Q: The target is the MGS-like domain of the carbamoyl phosphate synthase large chain from Oenococcus oeni.

Target sequence: FKVHEHGNVLFTIADRDKKEALALAKRFDELGYVLWATAGTSSFLHENHLPVRQLGKISEDQLNPVTAMRQGKLQIVINRLKTDEPLESDGRAIRAAAIENGVPLFTSLDTVAAFLQVLESRSFNVSAINKGDKS

Starting minibinder: SRRRRLRRRSDGIEFEIELDGDNVHARARAPDGEEFKARFRVESEEHFYEIVPDFFQLVRMIVEERRRRRQ

The predicted pose of the binder on its target:
Amino acid sequence: FKVHEHGNVLFTIADRDKKEALALAKRFDELGYVLWATAGTSSFLHENHLPVRQLGKISEDQLNPVTAMRQGKLQIVINRLKTDEPLESDGRAIRAAAIENGVPLFTSLDTVAAFLQVLESRSFNVSAINKGDKS
Amino acid sequence: SRRRRLRRRSDGIEFEIELDGDNVHARARAPDGEEFKARFRVESEEHFYEIVPDFFQLVRMIVEERRRRRQ
């Protein structure tokens, strides 16, 4: 039983973060999510034997991350930009489109890991709920 | 030794996120009184500000899913 069974998750991950994202992508796959990615991220995940589907470039392809979000096809966007990401990069446009279209967006892999833990355990730290009345 | 505290209310959820040194203590209370807690370790103030909006999103998604299940 999965919370977002058959959901579409888009990964757009800067090179330095791809190895960490791979571990998270494997966990989404195990939960039954359909993995989508942009070219560089798609190649990396495919080389690591994950069933990933590729979305095209925003300026060139009709089916790209922005149009997919406008069509309601993506349920989660995981977007990691590199340091000094160009202002007109696809990565920035994807982040802006997620916000504009109200698509759940994660920009920290730490929070993605926390989200996965909740989905996998179906619990968000039960003992800490009792500690929440201390302050 | 960094210290920051953010409090916010959105969609009936009360959020409190505290940065203390390298540790982030994030809390949320749903409208039905259910509480959520997470702890993160950060390397910079920039890293902390990446976690803040993500945590809001994470909690909203979980609260919405739990409401659907109660129906």

A: All structures and outcomes here are computed predictions, and none has been confirmed by experiment.

Q: What does M61F do to the binder?

A: Predicted binding is much weaker. In the binder's helix, M61 nestles among the target's I76, P104, F106 and F115. With phenylalanine there is no reliable placement of the binder, which suggests that a rigid ring cannot follow the contours a flexible methionine can.

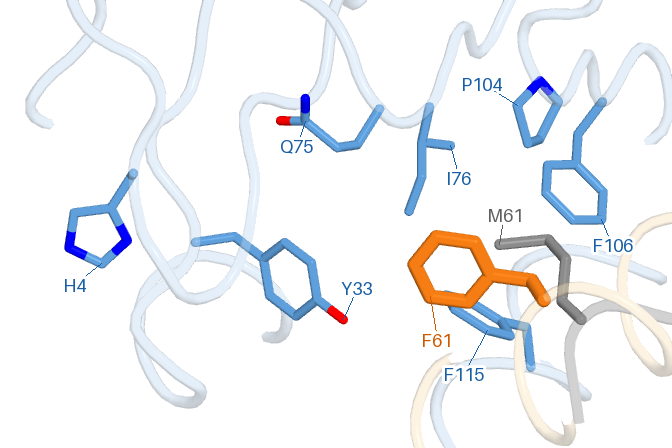
M61F near target I76, P104, F106 and F115, with the old side chain gray, the new one orange and target residues blue. These views use one predicted model apiece and draw its polar contacts as dashes; the discussion ignores those that don't recur across predictions.

Q: What about E35D+A38L+H47S+L58I?

A: Predicted binding is far weaker, and the complex is too uncertain to interpret. Originally, H47 hydrogen-bonds to target D110 and L58 rests on target F106, A114 and F115, while E35 and A38 have no consistent partner. Serine's short reach or isoleucine's branching near the backbone could be responsible.

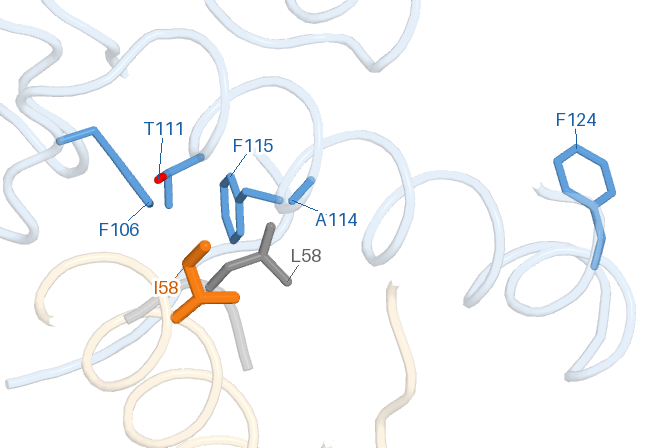
L58I beside target F106, A114 and F115.

Q: And A38E+I51H+Q57E+R69K?

A: This gives much weaker predicted binding, with no dependable bound structure. In the starting design I51, Q57 and R69 touch target T111, P104 and F1, respectively. New charged or polar groups may suit this largely nonpolar surface poorly, but no replacement can be singled out.

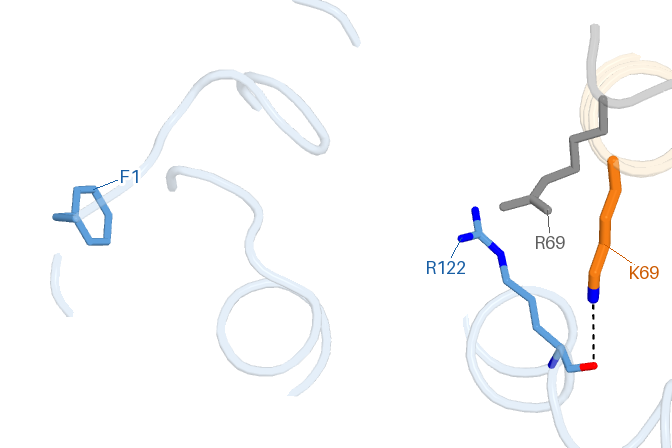
R69K near target F1 and R122.

Q: How does F36E+R69I fare?

A: Predicted binding becomes far weaker, and the binder's position is unresolved. F36, on a binder strand, originally lies against target F124. Trading that ring for a carboxylate plausibly costs more than is gained by removing R69's positive charge from beside target R122.

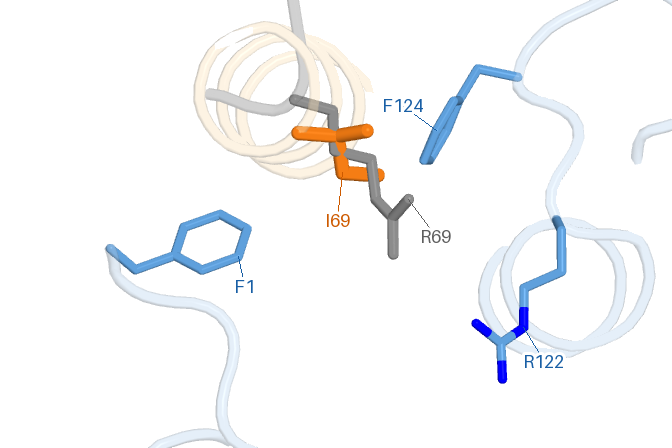
R69I near target R122 and F124.

Q: What follows from E50D+I62M?

A: Plainly weaker predicted binding. D50 keeps the salt bridge to target R80, while M62 touches target F115 and V118 instead of V118 and F124. Binder L58 also loses target F106, and M61 loses target I76, so disturbed packing may be the cause.

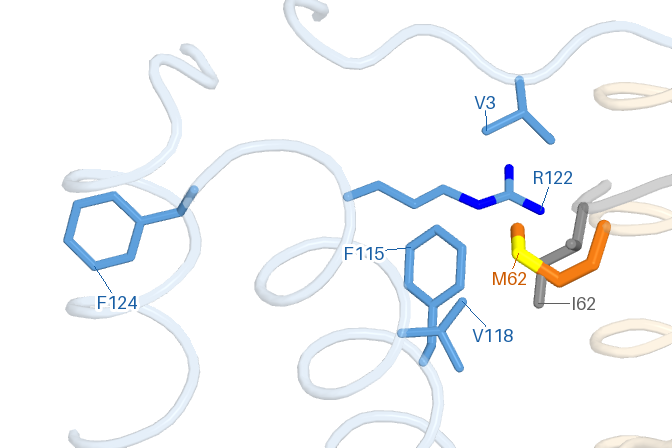
I62M among target F115, V118 and F124.

Q: What happens with A38L+M61L?

A: Predicted binding is much weaker, without a trustworthy arrangement of the chains. Leucine is hydrophobic but branched, and may fit M61's niche by target P104 and F115 badly. A38L could also contribute.

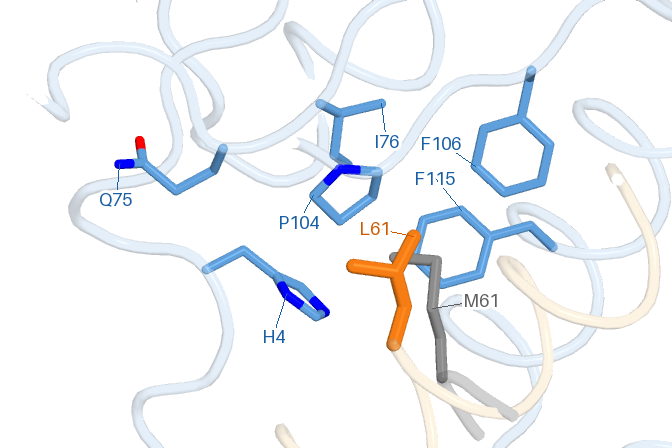
M61L near target I76, P104, F106 and F115.

Q: And A38Y+Q57F+E65A+R66H?

A: The prediction is for far weaker binding, and no clear complex forms. Of the original residues, Q57 touches target P104, R66 grazes the target around F124, and the others make no lasting contact. The added rings might crowd the interface, though that is conjecture.

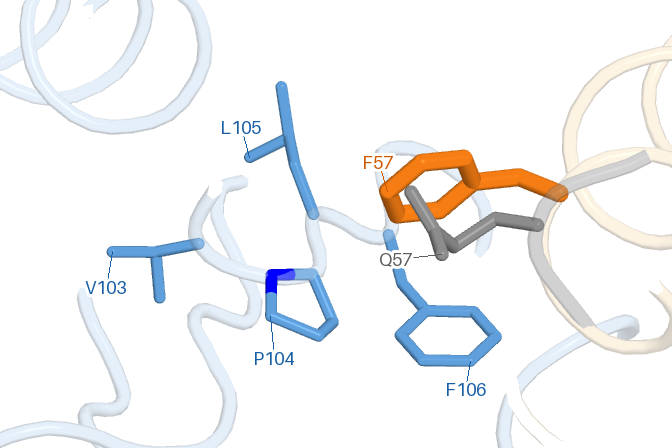
Q57F beside target P104 and F106.

Q: What does Q57T do?

A: It makes predicted binding much stronger and is carried into the working design. T57 retains glutamine's contact with target P104 and adds F106, although binder R69 leaves target F1. A compact side chain with a methyl group probably suits this nonpolar loop better than a long amide.

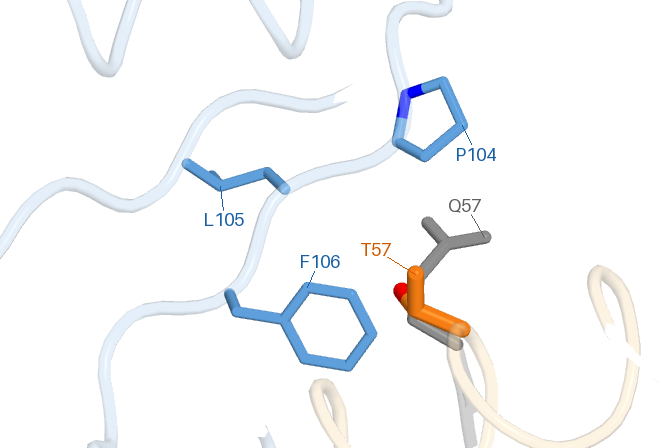
Q57T beside target P104 and F106.

Q: What about L6I+A38Q?

A: Predicted binding is plainly stronger, and both join the working design. Q38 reaches from its strand to target A114, where alanine had no steady contact. The binder shifts, and its E34 gains a salt bridge to target R122. Position 6 stays off the interface, but an indirect contribution is possible.

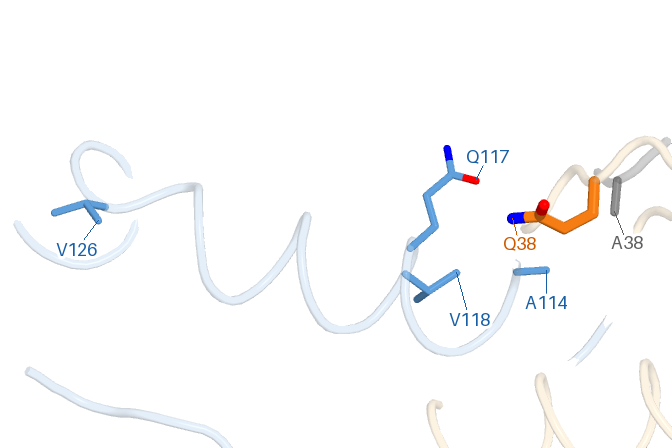
A38Q near target A114, Q117 and V118.

Q: How does I62E compare?

A: It is plainly weaker in predicted binding. In the working design, I62 touches target F115, V118, L119 and R122. Glutamate keeps V118 and forms a salt bridge with R122, but loses F115 and L119, while binder E34 loses its own bridge. The new charge pair apparently cannot make up for the hydrophobic contact.

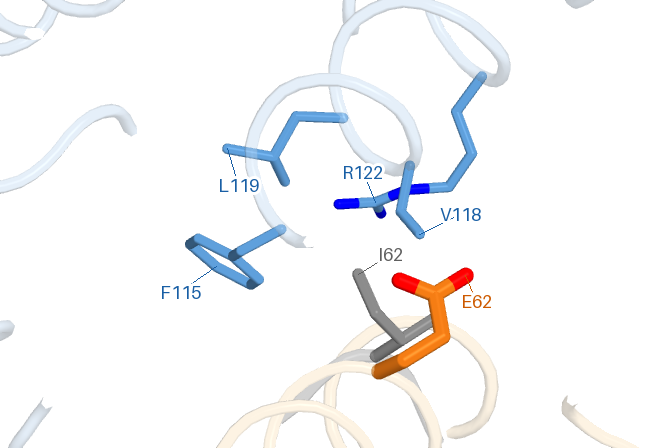
I62E among target F115, V118, L119 and R122.

Q: What comes of L58M+I62L+E65I+R70M?

A: Plainly stronger predicted binding, so this becomes the working design. M58 adds target T111 to leucine's contacts, and L62 exchanges target R122 for F124. Positions 65 and 70, previously unengaged, now take part: I65 meets target F115, L119 and F124, and M70 meets target K131. Binder F36 also settles against target V118 and F124. Broader hydrophobic coverage seems to outweigh losses such as E34's salt bridge, though the credit belongs to the set.

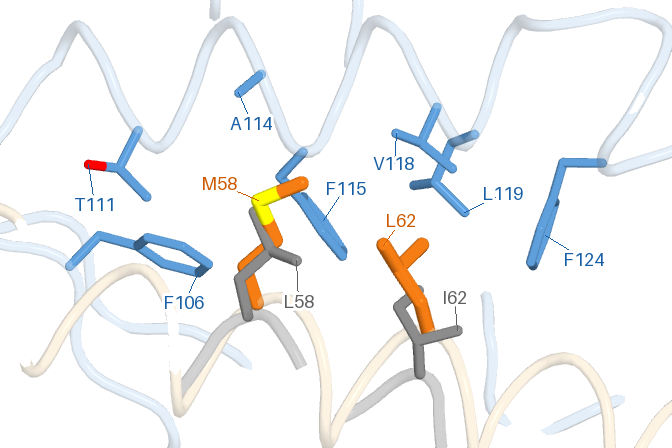
L58M+I62L near target T111, F115, V118, L119 and F124.

Q: And Q38A+T57E+M58L+M61S?

A: Much weaker binding is predicted. Position 38 loses target A114, 57 loses P104 and 58 loses T111, while S61 only brushes the site methionine occupied. The binder shifts, drawing I65 off target L119 and F124. Together these changes probably leave the hydrophobic center underfilled.

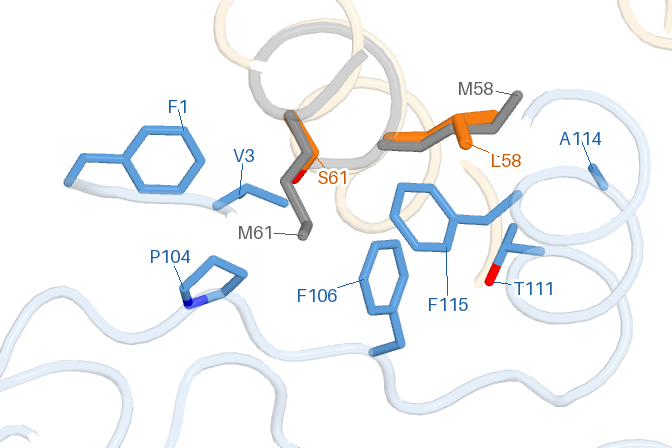
M58L+M61S near target P104, F106, T111 and F115.

Q: What is the effect of D32N+F40A+E50D+D54N?

A: Predicted binding turns plainly weaker. Positions 32 and 50 lose their salt bridges to target K131 and R80. Alanine gives up most of F40's contact with target D110, T111 and A114, and binder H47's hydrogen bond goes too. N54 preserves aspartate's hydrogen bonds to the backbone of target T107 and S108, so the other replacements are likelier causes.

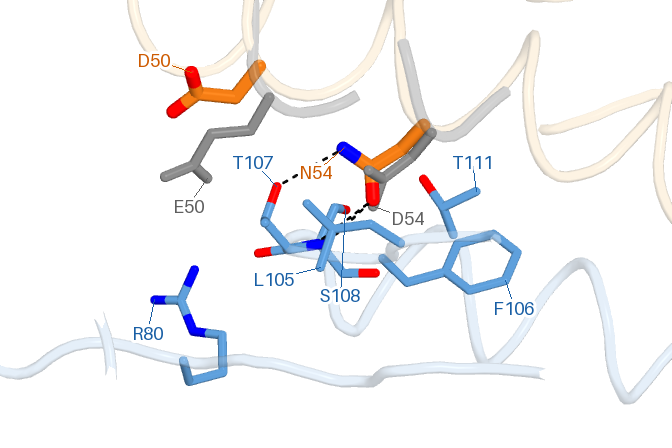
D54N+E50D near target R80, T107 and S108.

Q: What about D54T+M70V?

A: Predicted binding is far weaker, with no credible placement of the binder. Threonine may be unable to reproduce D54's hydrogen bonds to the target loop at T107 and S108, although shortening M70 beside target K131 could matter too.

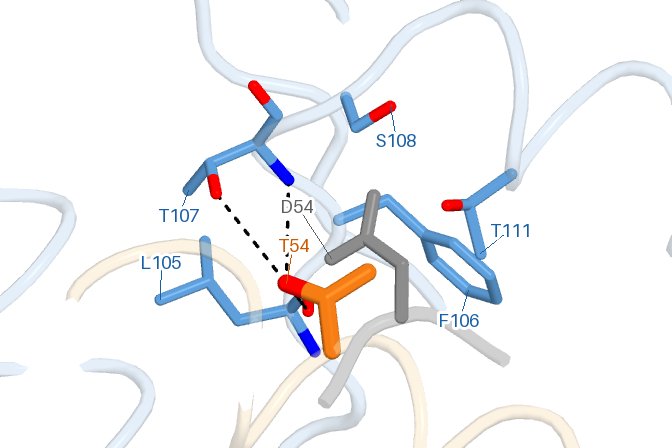
D54T beside target T107, S108 and T111.

Q: How does E34M+F36Y turn out?

A: Predicted binding is essentially unchanged, and the working design stays. Y36 keeps phenylalanine's contacts with target V118 and F124, suggesting that either ring serves. M34 sits more firmly on target F124 than glutamate did, and binder Q38 gains a hydrogen bond to target Q117, yet there is no net benefit.

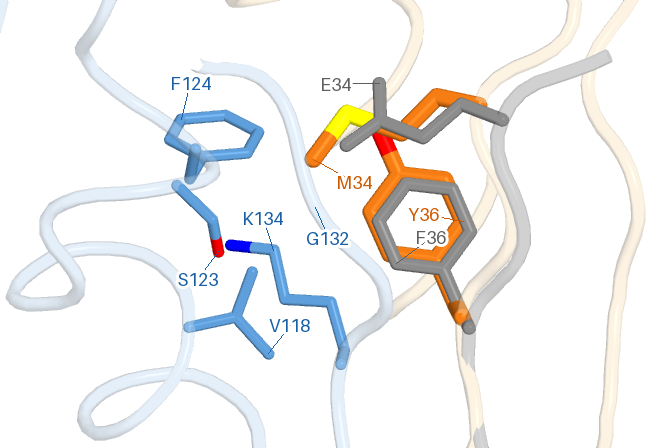
F36Y+E34M near target V118 and F124.

Q: And R66K+R69L?

A: Predicted binding holds about level, so neither is kept. Both arginines touch target F124, and R69 also hydrogen-bonds to target N125. K66 merely skims target R122, L69 meets target I129, and binder F36 and L62 lose F124. The contacts do not explain why this costs so little.

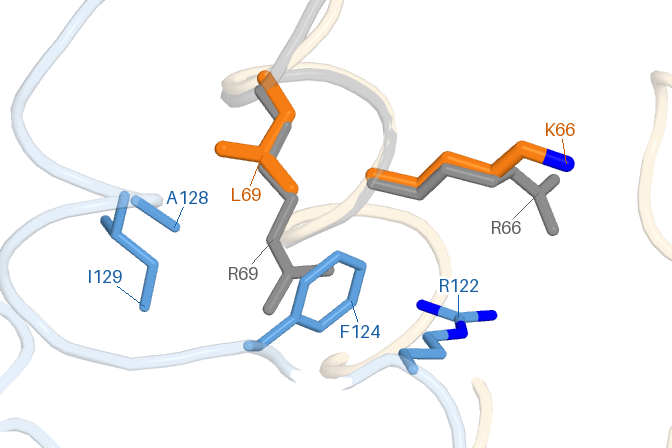
R69L+R66K near target R122, F124 and I129, with the old binder superimposed on the new pose.

Q: What does F40Q+M70Y do?

A: It leaves predicted binding plainly weaker. Q40 scarcely reaches the target's D110 and T111, which the ring covered along with A114, and binder F36 and H47 lose their contacts. Y70 trades target K131 for contact and a backbone hydrogen bond with A128. As with F40A, removing the ring is a plausible cause, though neither trial isolates it.

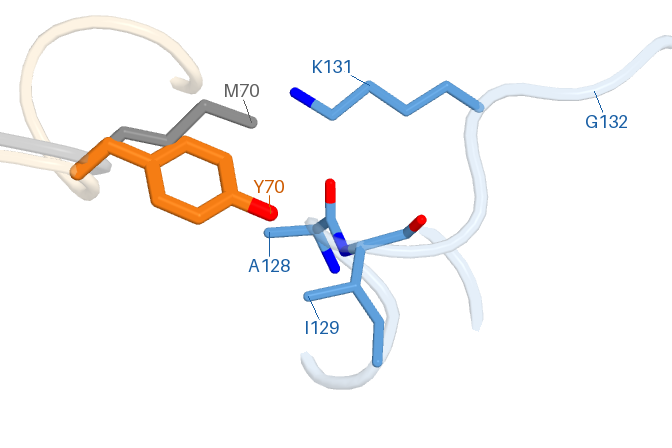
M70Y near target A128 and K131.

Q: What about Q38V+D54I+T57A+M70R?

A: Predicted binding comes out much weaker. V38 adds target V118, but R70 loses its partner, and isoleucine's side chain cannot make D54's hydrogen bonds. The binder shifts, bringing I54 and A57 against target F1, while F40 and H47 leave target D110 and binder E43 takes over from E50 at target R80. Losing a polar anchor at 54 may allow this slide.

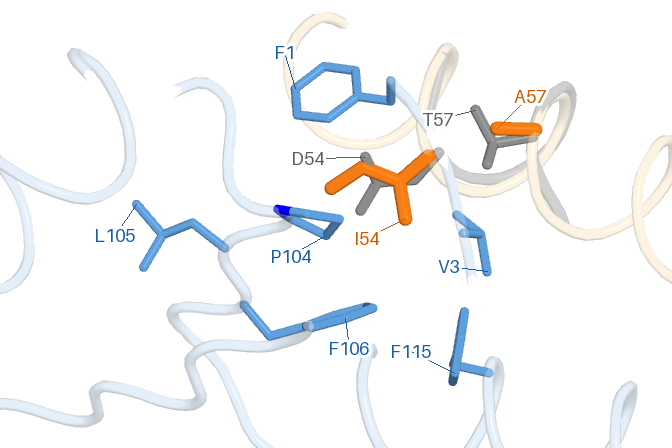
D54I+T57A near target F1, V3, P104 and F106, with the old binder superimposed on the new pose.

Q: Which design is best overall?

A: The one carrying L6I+A38Q+Q57T+L58M+I62L+E65I+R70M. Its predicted binding is much stronger than the starting design's, and its interface is modelled with confidence.

Final sequence: SRRRRIRRRSDGIEFEIELDGDNVHARARAPDGEEFKQRFRVESEEHFYEIVPDFFTMVRMLVEIRRRRMQ

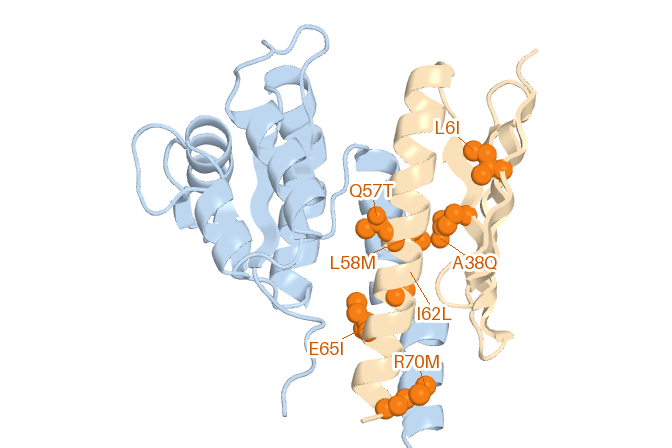
The whole final complex, with the target pale blue, the binder pale orange and side chains that differ from the start as orange spheres.

Q: What does this target want from a binder?

A: The predictions favor a binder helix that lays well-fitted, mostly nonpolar side chains across the target's P104, F106, F115, V118, L119 and F124. That means compact threonine at 57, flexible methionine at 61, and hydrophobic residues such as M58, L62 and I65. From the neighboring strand, they favor aromatic rings at 36 and 40, with Q38 reaching target A114.

Around that core, they favor a hydrogen-bond acceptor such as aspartate at 54 for the backbone of target T107 and S108. The best design also pairs binder H47, E50 and D32 with target D110, R80 and K131, while 34, 66 and 69 appear more tolerant.

The predictions argue against a ring at 61 or a negative charge at 62, even one that forms a salt bridge. On the less direct evidence of combined replacements, they also disfavor leucine or serine at 61, threonine or isoleucine at 54, and removing the ring at 36 or 40.